The site on large ribosomal subunit protein uL16c posed a mixed chemical problem: a binder had to cover aromatic and proline rings, pair with exposed backbone groups and accommodate charged neighbours, across strands, loops and part of a helix. The binder was a nanobody, whose variable loops are called CDR1, CDR2 and CDR3. All structures and binding outcomes here were computed, not measured.

Target sequence: MNYNPKRTRFRKQHRGRMKGISYRGNTICFGKYALQALEPAWITSRQIEAGRRAMTRNARRGGKIWVRIFPDKPVTVRPAETRMGSGKGSPEYWVAVVKPGRILYEMGGVTENIARRAISIAASKMPIRAQFIISG

Starting binder: QVQLQESGGGLVQPGGSLRLSCAASGFTFSRSLMYWVRQAPEKGLEWVSTIDDEGEDIYYKDSVKGRFTVSRDNAKNTLYLQMNSLKPEDAAQYYCATMIYEDGLAVKYRGQGTQVTVSS

This is the structural model for those sequences.
Amino acid sequence: MNYNPKRTRFRKQHRGRMKGISYRGNTICFGKYALQALEPAWITSRQIEAGRRAMTRNARRGGKIWVRIFPDKPVTVRPAETRMGSGKGSPEYWVAVVKPGRILYEMGGVTENIARRAISIAASKMPIRAQFIISG
Amino acid sequence: QVQLQESGGGLVQPGGSLRLSCAASGFTFSRSLMYWVRQAPEKGLEWVSTIDDEGEDIYYKDSVKGRFTVSRDNAKNTLYLQMNSLKPEDAAQYYCATMIYEDGLAVKYRGQGTQVTVSS
């Protein structure tokens, strides 16, 4: 999965620019089970993919997975004004800005036991505390 | 070498105030997400507050919201936590922390901490 969007699409113009997604970002929308962040973080595209793969591996046949975050923020390792080379003006990686309460992943089409295992492994790939929740 | 040095802890009565500081070096502070976390003897490590690199996105644990204020001074590479209306449950070792992003991984760092004691 390609998590590396064009740099020019990301803008820091308005905190509420993600209004439709932010209203749905803290509630389960697609599956029965979800992983919910308890702390804020910048989660890298590599971490997102690691969680997705862990859930896919554990979902068996018939499981469906939704990735609810997208790494649309560029992160530059070194300040452009103090360095020459590849770090100047170019991001090293992309991160998803995650607020407490944000749904990270959803899962459906599996039993609760399978979902708990799959989502627990995905939680271990995250740099912050996150919890398993059930739609209800 | 990432270095984080907390200061400003002490003994305070319930309802009192303290201001913690964290001096940072060894990384680009102005481009880093900064955290305050704490640890009480009967509890594990607990997240308290986060402030983004520009000081615009700020988050608090619900139990401290309205009482604690995080801020940063990027020119001085310093993170602050103003703690007002302190309660006995706020007593803990307070740490500042950050994540450094290398090779697509977030590596966590924290300082040695500063002790906050709230006596009744």

Numbering is sequential along each chain, not by an antibody scheme. At the start, binder Y35, W47, T50 and Y59 surrounded target P40, binder L33 and D53 lay against target W42, and CDR3 reached target T44, R46, Y93 and P127. Each trial modified the incumbent, the best design so far, and replacements were carried forward only where stated.

Trial 1 changed Y to E at position 35 and Y to M at position 101. Binder Y35 (CDR1) had hydrogen-bonded to the backbone of target P40. Binder Y101 (CDR3) had lain against target W42, T44 and Y93, with hydrogen bonds to W42 and Y93. When these replacements were made, predicted binding fell sharply. No reliable pose emerged, and the loss of either tyrosine could have been responsible.

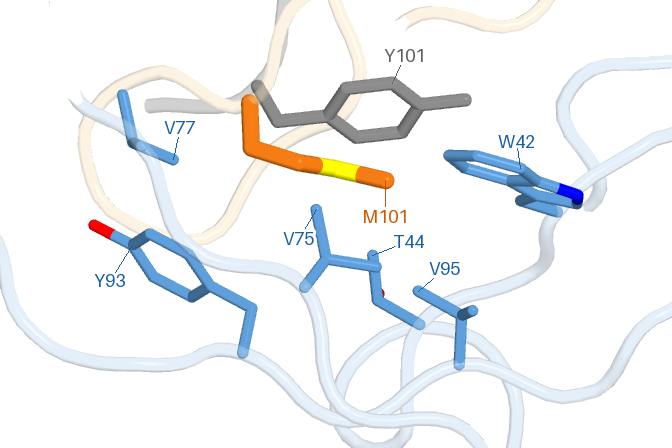
Y to M at position 101, with the old side chain gray, the new one orange and target residues, including W42, T44 and Y93, blue. Throughout, dashed lines are the polar contacts of just the one model drawn; the discussion ignores those that don't recur across predictions.

Trial 2 changed R to Y at position 31 and Y to K at position 101. Binder R31 (CDR1) had only grazed target W42, T76, P79 and A80, whereas binder Y101 had covered target W42, T44 and Y93. Benchmarked against the incumbent, the variant ranked far lower for predicted binding. Its placement was uncertain. A charge may suit that aromatic patch poorly, although the lysine was not tested alone.

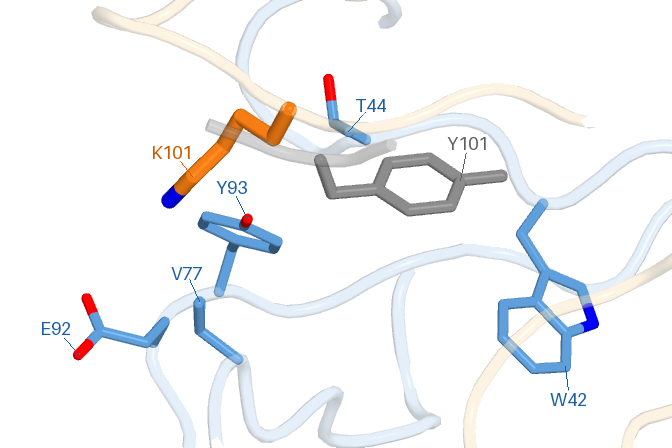
Y to K at position 101, overlaid on the earlier pose near target W42, T44 and Y93.

Trial 3 changed M to Q at position 99, where the CDR3 methionine had rested on target P127. Against the incumbent, the variant lost heavily on predicted affinity. It could not be placed reliably. In this sequence background, glutamine may have given up a nonpolar contact without compensation.

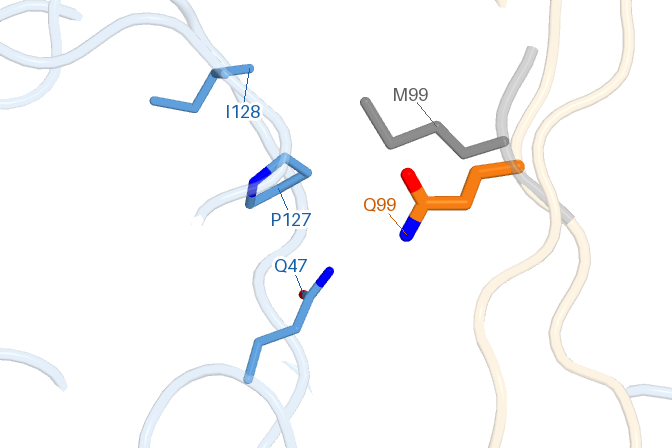
M to Q at position 99, beside target Q47, P127 and I128.

Trial 4 changed R to K at position 31, L to R at 33, E to D at 56 and A to D at 106. Binder L33 (CDR1) had lain against target A41 and W42. Binder R31 was peripheral, E56 (CDR2) had no lasting contact, and A106 (CDR3) brushed target Q47 and P127. According to the model, the set likely diminished binding greatly. No dependable pose was found. New charges at 33 or 106 were plausible but unseparated causes.

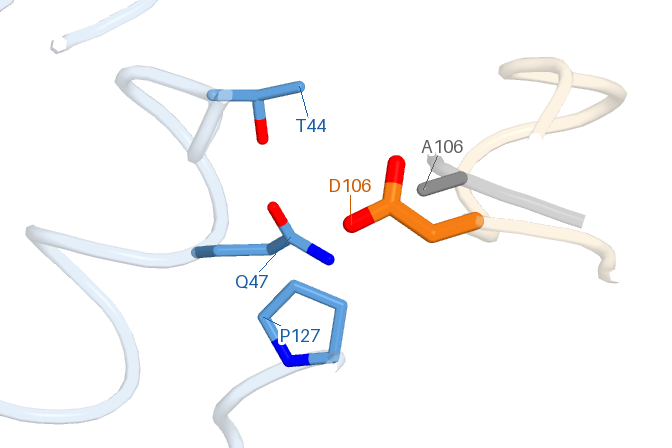
A to D at position 106, overlaid on the earlier pose near target T44, Q47 and P127.

Trial 5 changed T to I at position 28, D to E at 57, L to Y at 105 and A to N at 106. Binder T28 (CDR1) had grazed target P79, and binder D57 (CDR2) had no steady partner. In CDR3, L105 had brushed target R46, and A106 target Q47 and P127. With these replacements, the binder was expected to bind more tightly, and it became the incumbent.

Binder Y105 now lay against target Q47, while binder N106 touched target T44, hydrogen-bonded to the W42 backbone and bonded through its own backbone to Q47. Binder I28 skimmed target V77, and binder E57 stayed free. Elsewhere, binder K108 gained a salt bridge to target E39, and binder Y101 lost its hold on target W42. The added CDR3 contacts probably helped, but no replacement was isolated.

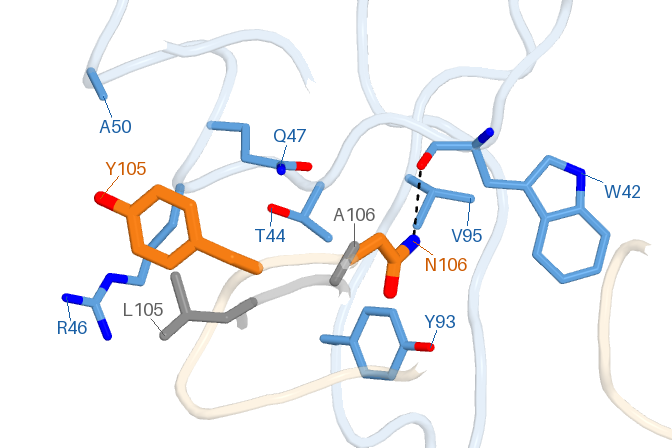
A to N at position 106 and L to Y at position 105, near target W42, T44, R46 and Q47.

Trial 6 changed N to V at position 106, which had engaged target W42, T44 and Q47. Once this replacement was made, computed binding dropped steeply. The pose became uncertain. Valine branches close to the backbone and may have crowded the loop where it approached the target.

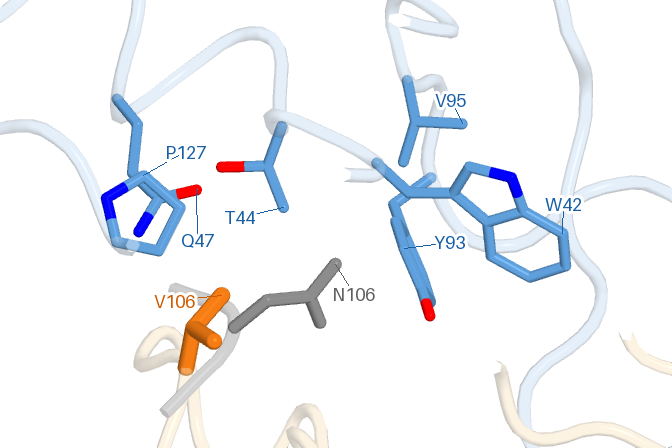
N to V at position 106, overlaid on the earlier pose near target W42, T44 and Q47.

Trial 7 changed E to T at position 56, which had no steady partner, and M to Q at position 99, which had rested on target P127. Benchmarked against the incumbent, the variant ranked higher for predicted binding, and both replacements were kept. Binder T56 remained unengaged, while binder Q99 hydrogen-bonded to the backbone of target W42. The same glutamine had fared badly in trial 3, so its value apparently depended on context, either the replacements from trial 5 or the accompanying threonine.

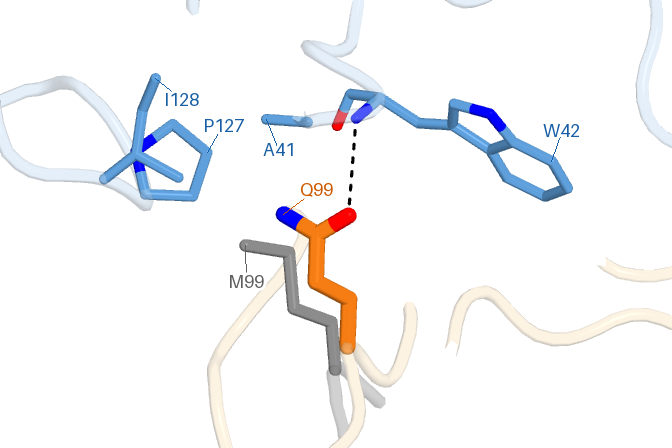
M to Q at position 99, beside target A41, W42, P127 and I128.

Trial 8 changed G to K at position 104, where the CDR3 backbone had hydrogen-bonded to target T44. Against the incumbent, the variant lost by a wide margin on modelled affinity. No trustworthy pose remained. Glycine permits close approaches and unusual backbone angles, either of which this bond may have required.

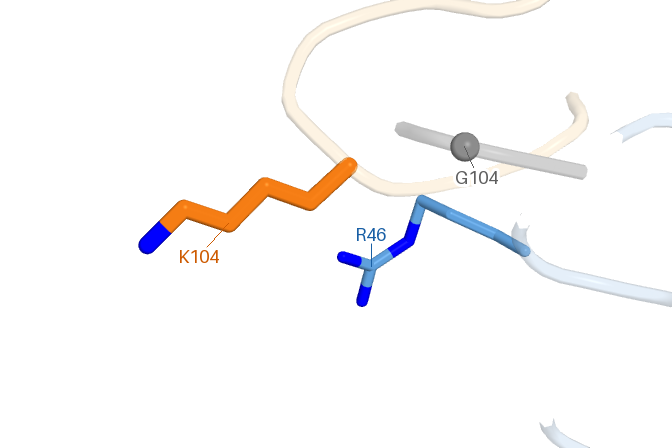
G to K at position 104, beside target R46.

Trial 9 changed Y to V at position 105 and N to H at position 106. The tyrosine had covered target Q47 and A50, and the asparagine had met target W42, T44 and Q47. The model indicated that the pair likely weakened binding greatly. Contacts could not be assigned with confidence. Reduced coverage of the helix, crowding at 106 or both could explain the result.

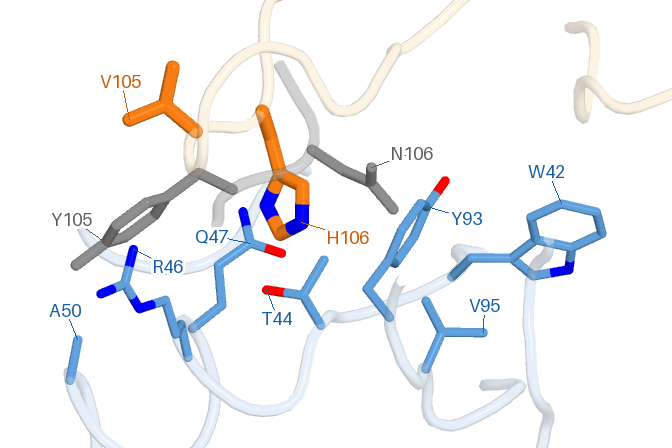
N to H at position 106 and Y to V at position 105, overlaid on the earlier pose near target T44, Q47 and A50.

Trial 10 changed Y to I at position 101, whose ring had lain against target T44 and Y93. With isoleucine, the binder was expected to bind far less tightly. Binder I101 still touched both residues and added target V75, and binder Y105 reached target R46. However, binder N106 left target T44 and traded its backbone bond to Q47 for another hydrogen bond, while binder K108 lost its salt bridge to target E39. The flat ring may therefore have helped to position the whole loop.

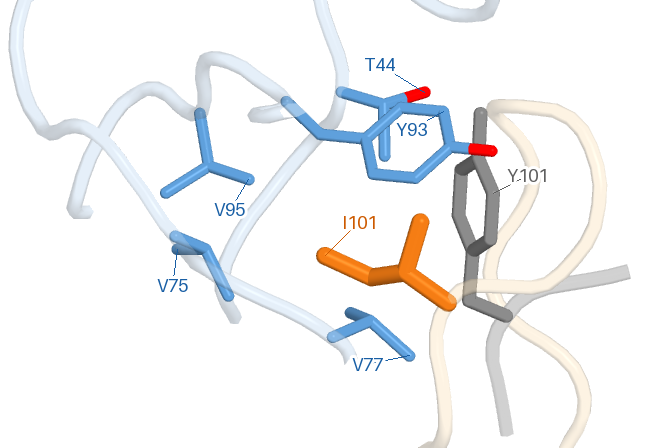
Y to I at position 101, beside target T44, V75 and Y93.

Trial 11 changed R to F at position 31, which by then rested on target T76, and Y to L at position 105, which covered target Q47 and A50. When both were made, predicted binding went down sharply. The binder had no reliable placement. Phenylalanine may have suited the polar threonine poorly, or leucine may have covered the helix less well.

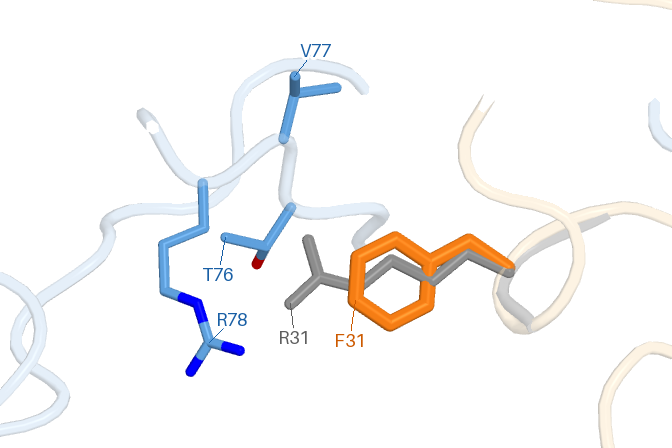
R to F at position 31, overlaid on the earlier pose near target T76, V77 and R78.

Trial 12 changed G to T at position 104, the backbone partner of target T44. Benchmarked against the incumbent, the variant ranked far lower for computed binding. Its pose was unresolved. A small neutral residue had now fared like lysine, suggesting a constraint of space or backbone shape more than of charge.

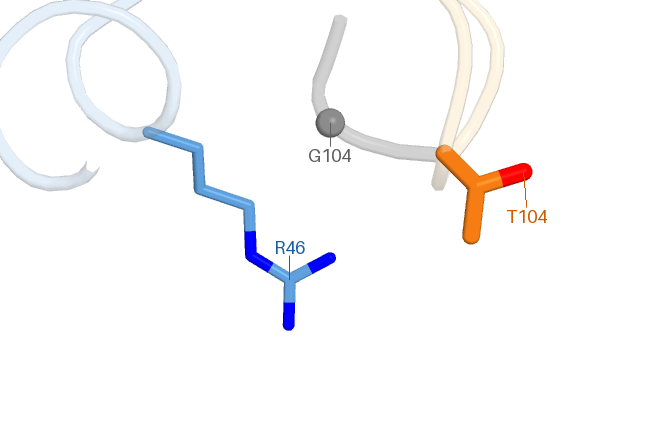
G to T at position 104, overlaid on the earlier pose near target R46.

Trial 13 changed Y to F at position 35 and G to L at position 104, which had hydrogen-bonded to target P40 and T44, respectively. Against the incumbent, the variant lost heavily on predicted affinity. No credible pose emerged. Losing glycine was probably sufficient, so the value of the tyrosine hydroxyl remained unknown.

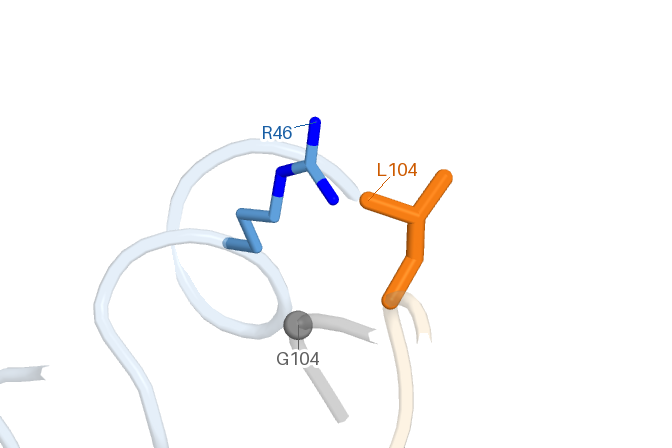
G to L at position 104, overlaid on the earlier pose near target R46.

Trial 14 changed D to N at position 53, D to E at 103, Y to W at 105 and N to Y at 106. Binder D53 (CDR2) had touched target W42, and the backbone of binder D103 (CDR3) had bonded to target R46. Positions 105 and 106 together had spanned target W42, T44, Q47 and A50. By the model's account, the set likely reduced binding severely. Placement was uncertain, and the larger rings may have overfilled the space beside the helix, although neither was tested alone.

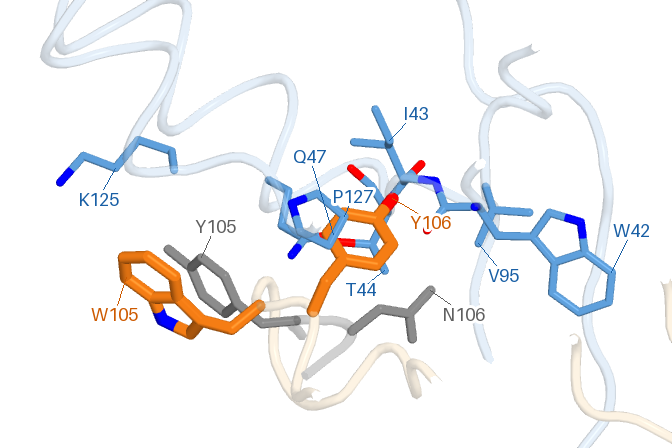
N to Y at position 106 and Y to W at position 105, overlaid on the earlier pose near target W42, T44 and Q47.

Trial 15 changed Q to V at position 99, Y to Q at 105, N to K at 106 and K to Y at 108. Binder Q99 and N106 had bonded to the backbone of target W42, binder Y105 had covered the helix, and binder K108 had paired with target E39. With these replacements, the binder was expected to bind much more weakly. No dependable pose survived, and too many CDR3 contacts were altered to assign a cause.

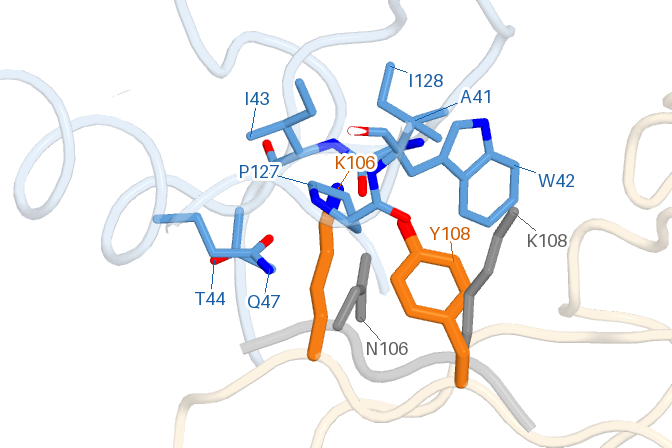
N to K at position 106 and K to Y at position 108, overlaid on the earlier pose near target W42, Q47 and P127.

Trial 16 changed N to A at position 106, restoring the starting residue where asparagine had engaged target W42, T44 and Q47. When this replacement was made, predicted binding rose, and the variant became the incumbent. Alanine kept only the backbone bond to Q47, but binder Y101 gained contact with target V75, and binder Y105 with target R46. The smaller side chain may have let both rings settle closer. Asparagine's bond to W42 was evidently dispensable here, perhaps because binder Q99 also engaged that backbone.

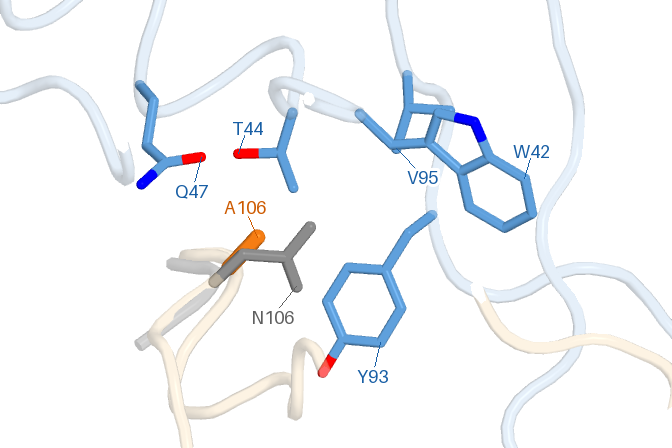
N to A at position 106, beside target W42, T44 and Q47.

Trial 17 changed Y to F at position 59 and G to L at position 104. Binder Y59 (CDR2) had lain against target P40, K99 and P100, and the glycine had bonded to target T44. Benchmarked against the incumbent, the variant ranked far lower for predicted binding. Its pose was unreliable. The glycine replacement probably sufficed again, masking any effect at 59.

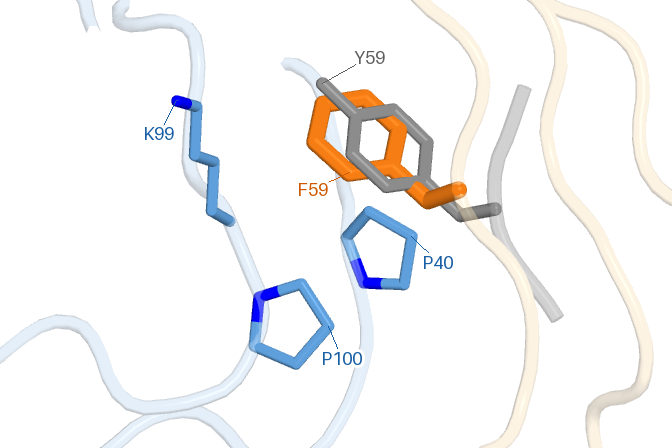
Y to F at position 59, beside target P40, K99 and P100.

The best design overall came from trial 16. It ranked far above the start for predicted binding and had a confidently modelled interface. It carried T to I at position 28, E to T at 56, D to E at 57, M to Q at 99 and L to Y at 105.

Final binder: QVQLQESGGGLVQPGGSLRLSCAASGFIFSRSLMYWVRQAPEKGLEWVSTIDDEGTEIYYKDSVKGRFTVSRDNAKNTLYLQMNSLKPEDAAQYYCATQIYEDGYAVKYRGQGTQVTVSS

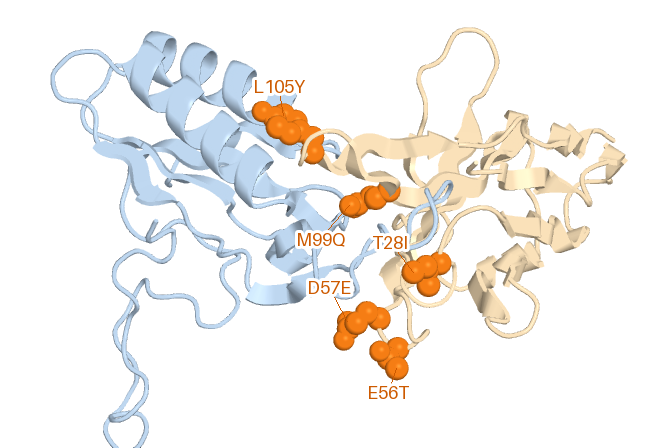
The final complex, with the target pale blue, the binder pale orange and side chains that differ from the start as orange spheres.

The predictions favored a CDR3 whose backbone at positions 103, 104 and 106 hydrogen-bonded to target R46, T44 and Q47, respectively, with binder D103 adding a salt bridge to target R46. They preferred glycine at 104 and alanine at 106, flanked by tyrosines: binder Y101 over target T44, V75, V77 and Y93, and binder Y105, never varied alone, over the helix. Glutamine at 99 suited the backbone of target W42, but only in the later sequence background.

Outside CDR3, the favored design kept binder Y35, W47, T50 and Y59 as a largely aromatic cradle for target P40, binder L33 and D53 against target W42, and binder I28 against target R78, although their individual contributions were not established. The predictions argued most clearly against adding a side chain at 104, removing the ring at 101 or placing a branched residue at 106, and more tentatively against bulk or charge at 106.